User: The target is a cupin from Micrococcales: MITVTTREDTLLDGSATARFIGDDHGADVSFFWVDAAPGKGPGFHWHPYTETWVVLEGSALLEADGESVDARPGDIVTVGAETVHRFRVTGEGNLRMLCIHASPTMIQTFVDQA

The starting minibinder is: NKYEGLSEKEKKEAMKKLQKKIDFYSEIAKESKVDSEAFKKHYAKAKAYFQQLKNVKVGDISAEEFERLDSLIEAMKMELMKANR

This is the structural model for those sequences.
Amino acid sequence: MITVTTREDTLLDGSATARFIGDDHGADVSFFWVDAAPGKGPGFHWHPYTETWVVLEGSALLEADGESVDARPGDIVTVGAETVHRFRVTGEGNLRMLCIHASPTMIQTFVDQA
Amino acid sequence: NKYEGLSEKEKKEAMKKLQKKIDFYSEIAKESKVDSEAFKKHYAKAKAYFQQLKNVKVGDISAEEFERLDSLIEAMKMELMKANR
């Protein structure tokens, strides 16, 4: 069986970023398809599964476990399970990036914030 | 032991990476106000042991000493992550 959806149909409300949750579509993976302005990005968090980042356009500072990567188009970065990480969009243009979660559901645990 | 057989250059890099880990988790704990007594205890141990190893010629640091430092840092990390469960 083949199912088809579009990036547009998975857009988060009021956002240029899409969220694909595998369980909603018969798939074993989930992802964000990020389209975010300079300076944007989530706070530090972790997952019980691996996450793979594929940079399509723009740039980001990816920070994980004390290491950092200046990620450019064509870079593929893997973050291990139970690894605290975040990214921030850098440069002058929007970041377009796939954040692939090795799970049919998304489980994100953010480090507490005041 | 993942620190077995390291060259002096590789040991220098290992020390740099382990310092960056200490700083990373310490800064996150500060920003997130997740600064429990258990976290503070593990941070103090990791930082003190790092400073002890820093006073030794890097080539003389054993694989066991690197592993001990790594384990102390892992304890810091686990305390930070436990606060969010």
């Amino acid at each position: 069986m083949i199912t088809v959806t579009t990036r547009e149909d998975t857009l988060l409300d009021g956002s240029a970023t899409a969220r694909f949750i595998g369980d909603d579509h018969g798939a074993d993976v989930s992802f964000f398809w990020v389209d975010a302005a300079p300076g944007k990005g989530p706070g530090f968090h972790w997952h019980p599964y691996t996450e793979t980042w594929v940079v399509l356009e723009g740039s980001a500072l990816l920070e994980a476990d004390g290491e950092s990567v200046d990620a450019r188009p064509g870079d593929i970065v893997t973050v291990g399970a139970e690894t605290v990480h975040r990214f921030r969009v850098t440069g002058e243009g929007n970041l377009r990036m796939l954040c692939i979660h090795a799970s049919p559901t998304m489980i994100q645990t953010f480090v507490d914030q005041a | 032991n993942k620190y077995e057989g390291l060259s002096e250059k590789e040991k220098k890099e290992a020390m740099k990476k382990l310092q960056k880990k200490i700083d990373f988790y310490s800064e996150i704990a500060k920003e997130s106000k997740v600064d429990s007594e258990a976290f503070k205890k593990h941070y103090a141990k990791a930082k003190a042991y790092f400073q002890q190893l820093k006073n030794v010629k890097v080539g003389d640091i054993s694989a066991e000493e690197f592993e001990r430092l790594d384990s102390l840092i892992e304890a810091m990390k686990m305390e930070l992550m436990k606060a969010n469960r």

Where do they meet?

Reply: Binder helices 1 and 3 cover a patch of target strands and loops, where hydrophobic F44, W46, V84 and V111 lie among charged E63, D65, E82 and R86. Helix 1 contributes F24, Y25 and I28, and helix 3 contributes L80, M81 and N84. All structures and binding effects here are computed and would need testing by experiment.

User: Is the F24->Y variant a downgrade from the start?

Reply: No, it is predicted to be a lateral move. This helix 1 ring still rests against target F44 and A64 through G66, trading side-chain packing with target V84 for a hydrogen bond to its backbone. The starting design remains the template, the best so far.

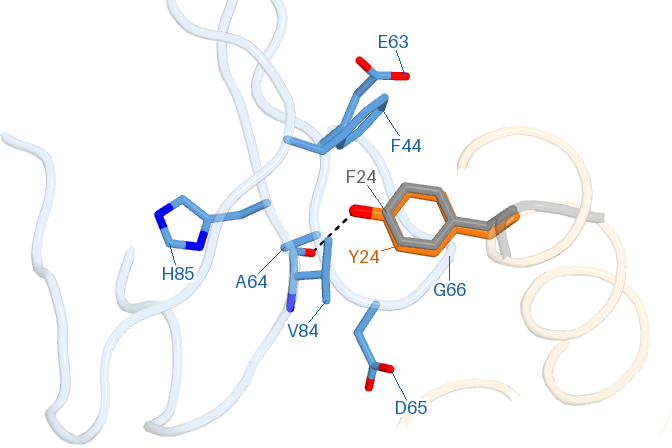
F24->Y near target F44, D65 and V84, with the old side chain gray, the new one orange and target residues blue. Only one of the repeated predictions is pictured each time, with dashes for its possible hydrogen bonds; some don't hold up in repeat predictions, and the text doesn't count them.

User: Would N84->Q hurt the binder's grip?

Reply: No, predicted binding holds steady. The longer amide on helix 3 leaves target V111 and D112 for T109, apparently an even exchange. The template stays.

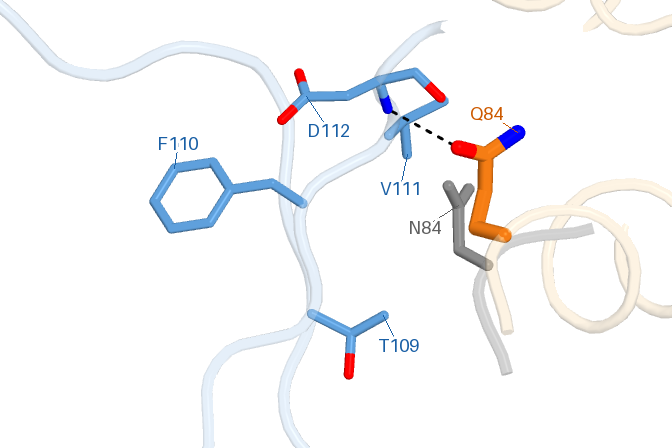
N84->Q beside target T109, V111 and D112.

User: What would you expect from N84->G?

Reply: Stronger predicted binding, so it enters the template. Glycine only grazes the target, but binder R85 gains a backbone hydrogen bond with target F110, and binder E31 pairs with target R86, while binder K21 loses its salt bridge. A more flexible helix end may let the tail settle against the target loop.

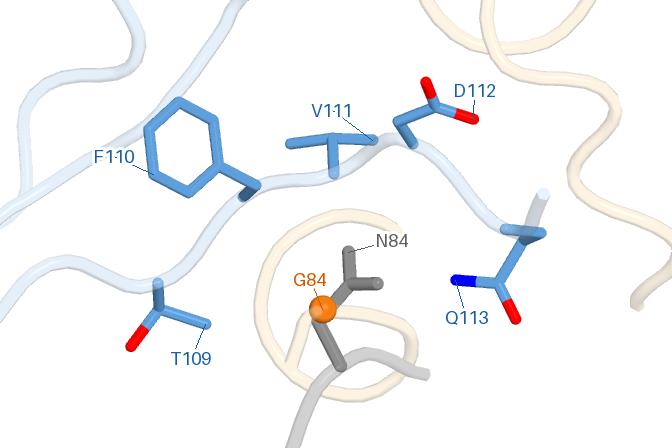
N84->G beside target T109 through Q113.

User: Does Q51->N compromise recognition?

Reply: No, modelled recognition is unaffected. Neither amide makes lasting target contact from helix 2, and the template keeps Q51.

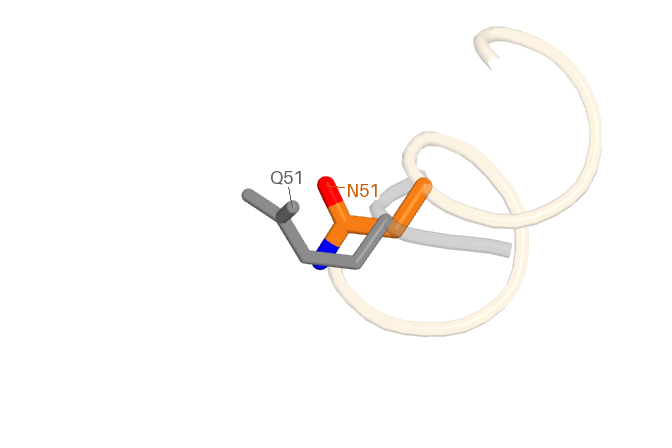
Q51->N, with no target residue near enough to draw.

User: Does F50->Y make this a weaker binder?

Reply: Not weaker, just equivalent in the predictions. This helix 2 ring also stays off the interface, with or without a hydroxyl. F50 remains.

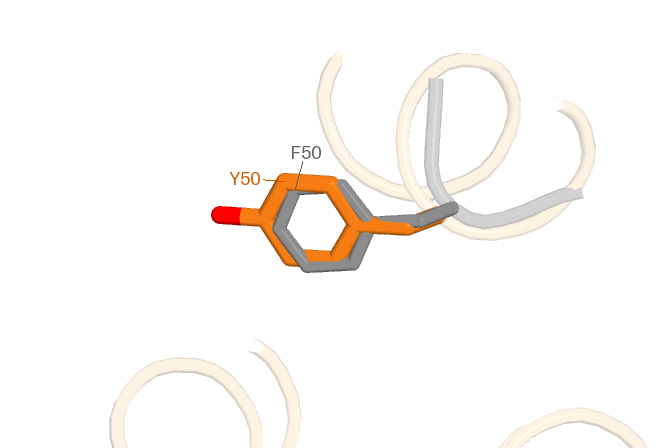
F50->Y, with no target residue within drawing range.

User: Is F24->N with M81->L a downgrade?

Reply: Yes, a large predicted downgrade, and both are discarded. Binder F24 had covered target F44 and E63 through G66, while M81 on helix 3 lay against target W46 and E82. The variant cannot be placed reliably, so its contacts are unknown. Replacing a broad ring with a small polar amide plausibly costs packing, but the leucine could share the blame.

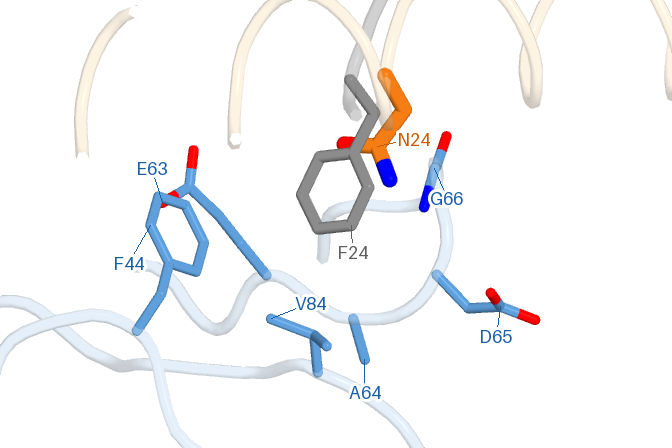
F24->N near target F44, D65 and V84.

User: Would G84->L loosen the grip?

Reply: No, binding is expected to hold steady. The binder shifts, and leucine reaches target A114. Binder K21 regains its salt bridge to target D65 as binder E31 loses its own to target R86, so the changes may cancel. G84 stays.

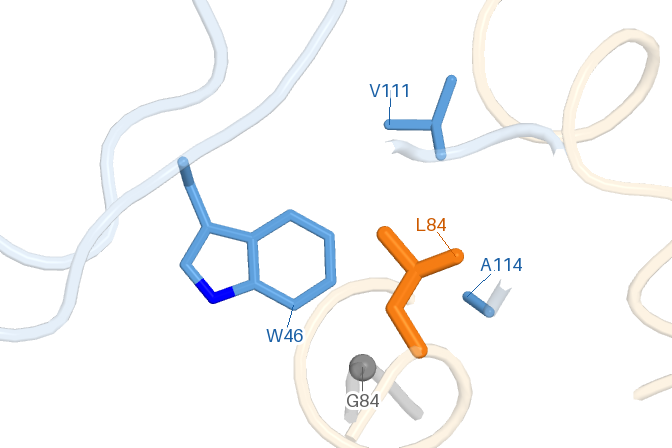
G84->L near target W46, V111 and A114, with the old binder laid onto the new pose.

User: What should F39->Y with A83->Q do to binding?

Reply: Probably nothing, by the predictions. Position 39 on helix 2 has no stable target contact either way. On helix 3, position 83 loses a backbone hydrogen bond to target Q113, while helix 1 gains some contacts and drops others. Neither substitution is kept.

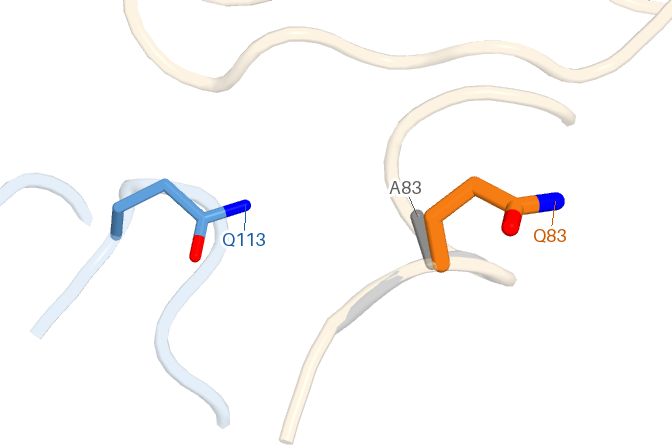
A83->Q beside target Q113.

User: Does I28->V compromise recognition?

Reply: No, predicted recognition improves, and V28 joins the template. Isoleucine touched target F44 and V111; valine keeps both and adds target V84, which binder F24 now reaches too. Having one carbon fewer may let helix 1 sit more snugly on the hydrophobic patch.

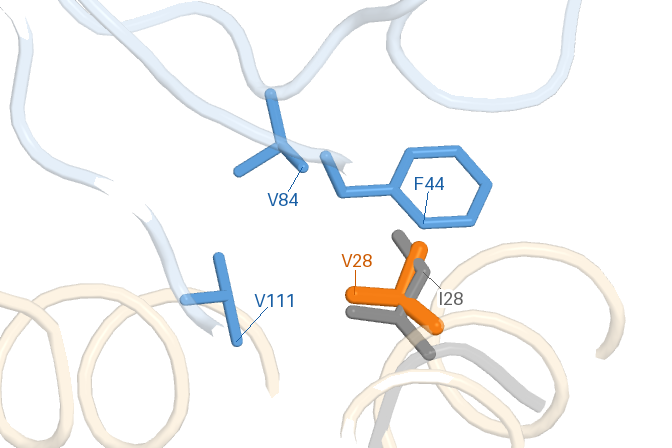
I28->V among target F44, V84 and V111.

User: Is the S32->F variant a weaker binder?

Reply: Yes, it is predicted to be far weaker, so S32 stays. This helix 1 serine touches target V111 and shares a backbone hydrogen bond with target Q113. Phenylalanine reaches target F44 but loses that bond, and binder F24 and V28 lose target A64 and V84, respectively. The ring probably wedges the helix out of position.

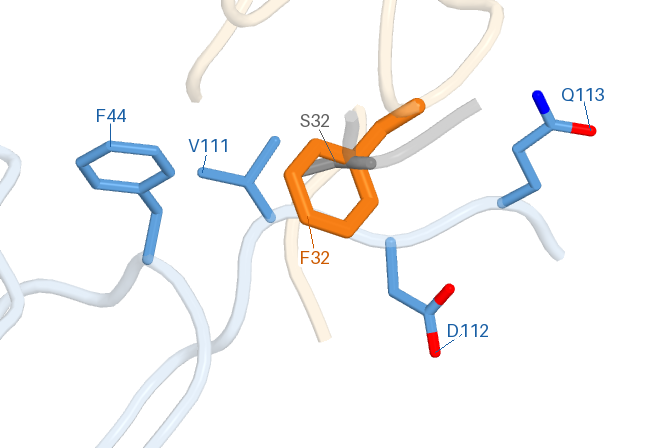
S32->F near target F44, V111 and Q113.

User: Should V28->L count as a downgrade?

Reply: Yes, a predicted downgrade, so valine remains. Like isoleucine, leucine touches target F44 and V111 but misses V84. Binder F24 and E31 also lose some packing, suggesting that the larger side chain crowds this spot.

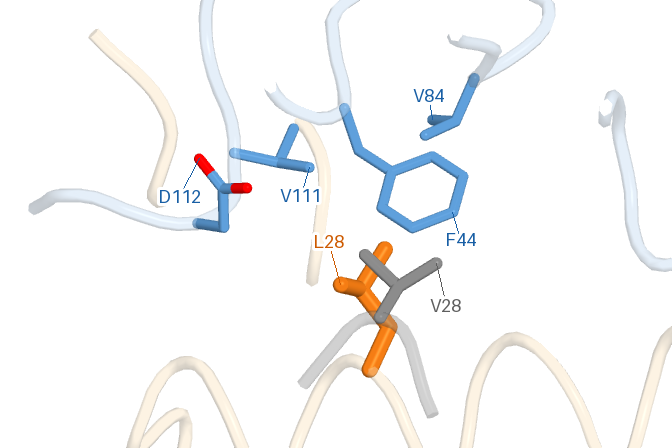
V28->L among target F44, V84 and V111.

User: Would K20->H with G84->Q hurt the grip?

Reply: No, computed binding is about level, and the template is unchanged. On helix 1, histidine only brushes target G66, where lysine had rested, while glutamine reaches target T109. Glycine thus seems dispensable at binder position 84, at least in this pairing.

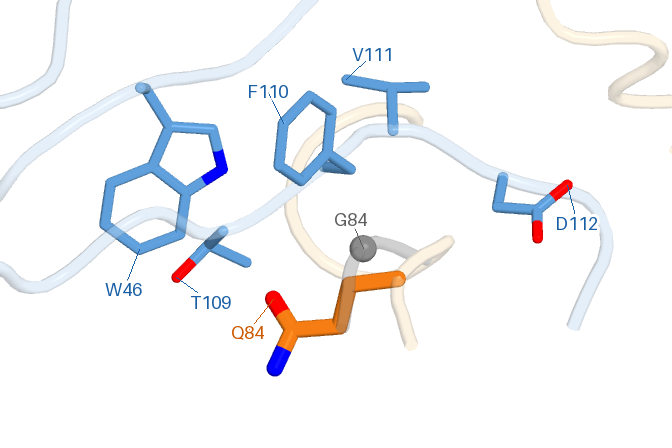
G84->Q near target W46, T109 and V111.

User: What would you expect from V28->A with R85->K?

Reply: Little change in predicted binding, so neither is adopted. Alanine keeps target F44 but gives up V84 and V111. The terminal lysine preserves the backbone bond to target F110 and loses packing with Q113. The contacts do not explain why these losses are tolerated.

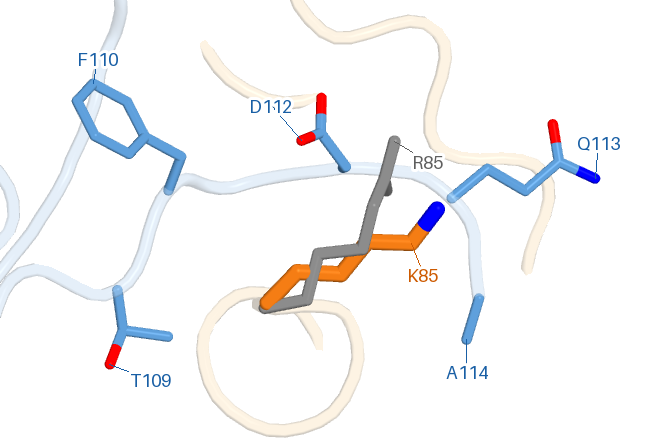
R85->K near target F110 and Q113.

User: Does E27->K compromise recognition?

Reply: No, modelled recognition improves, and the template takes K27. On helix 1, glutamate sat near the like charge of target E63 and paired with target R86. Lysine reverses this, pairing with E63 and approaching positive R86. The trade may pay because binder E31 already offers R86 a partner.

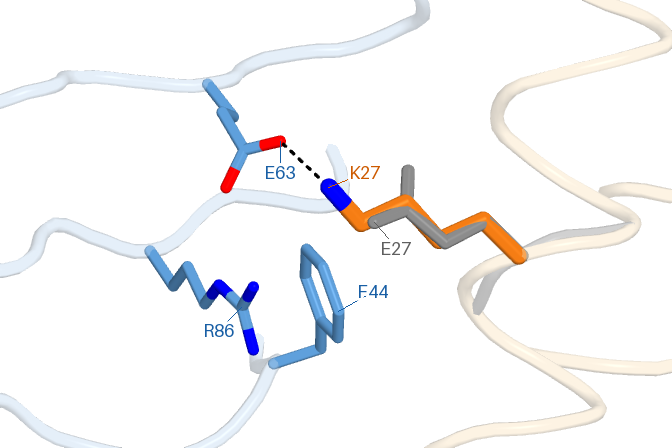
E27->K near target F44, E63 and R86.

User: Does L80->F make a weaker binder?

Reply: Yes, much weaker in the predictions, and it is dropped. The ring on helix 3 keeps leucine's contact with target V111 and adds target V84. However, binder V28 loses that same V84, binder F24 loses target A64, and binder E31 loses its salt bridge. The added bulk seems to displace helix 1.

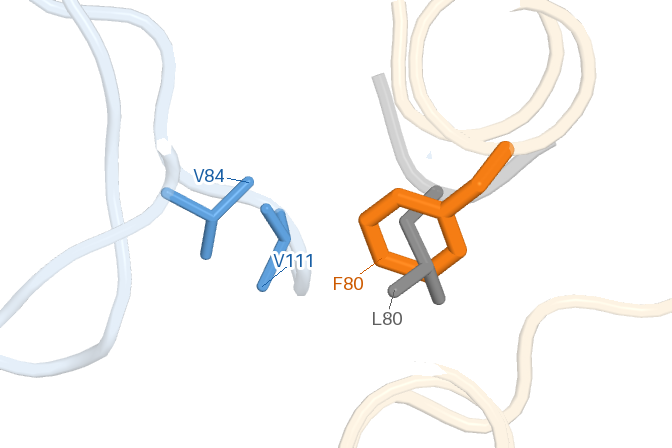
L80->F beside target V84 and V111.

User: Is L80->V with R85->Q a downgrade?

Reply: No, a predicted upgrade, and both are carried forward. Valine still touches target V111, while glutamine exchanges the backbone bond to target F110 for packing against W46. Binder K21 replaces binder K77 as the salt-bridge partner of target D65, and binder Y25 gains target V84. The helices may seat better, but neither substitution can be credited alone.

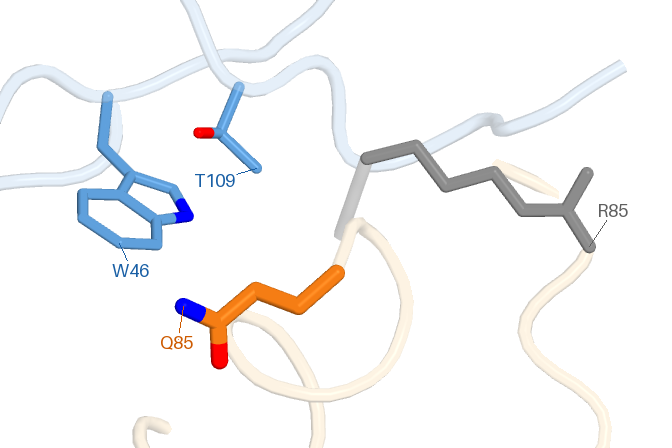
R85->Q near target W46 and T109, with the old binder laid onto the new pose.

User: Which design comes out best overall?

Reply: The one carrying E27->K, I28->V, L80->V, N84->G and R85->Q. It is predicted to bind far better than the start, with a confidently modelled interface.

Its sequence is: NKYEGLSEKEKKEAMKKLQKKIDFYSKVAKESKVDSEAFKKHYAKAKAYFQQLKNVKVGDISAEEFERLDSLIEAMKMEVMKAGQ

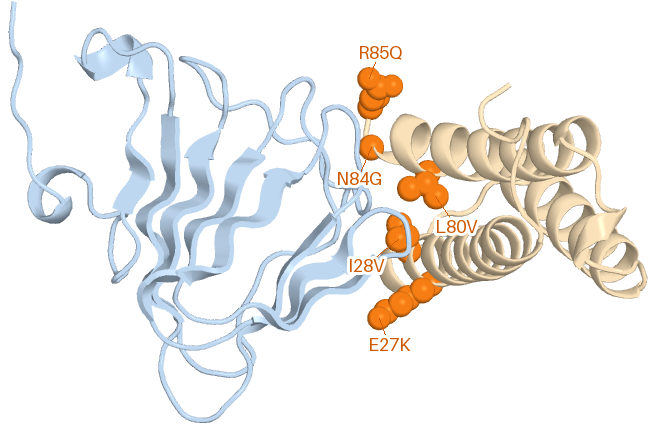
The whole final complex, with the target pale blue, the binder pale orange and side chains that differ from the start as orange spheres.

User: What does this target want from a binder?

Reply: The predictions favor a compact hydrophobic face over target F44, V84 and V111. On the binder, that means an aromatic ring at 24, either phenylalanine or tyrosine, with small neighbors: valine at 28, serine at 32 and valine at 80, the last supported only alongside Q85. Binder M81 and Q85 cover target W46.

Around that core they favor complementary polar groups: binder K27 for target E63, binder K21 and Y25 for target D65, and binder E31 for target R86. Glycine improves on asparagine at binder position 84, though larger residues can match it, and the conservative helix 2 substitutions make little difference.

They disfavor leucine or isoleucine at 28, F24->N combined with M81->L, and phenylalanine at 32 or 80, where a bulky ring gains contact for itself while its neighbors lose theirs.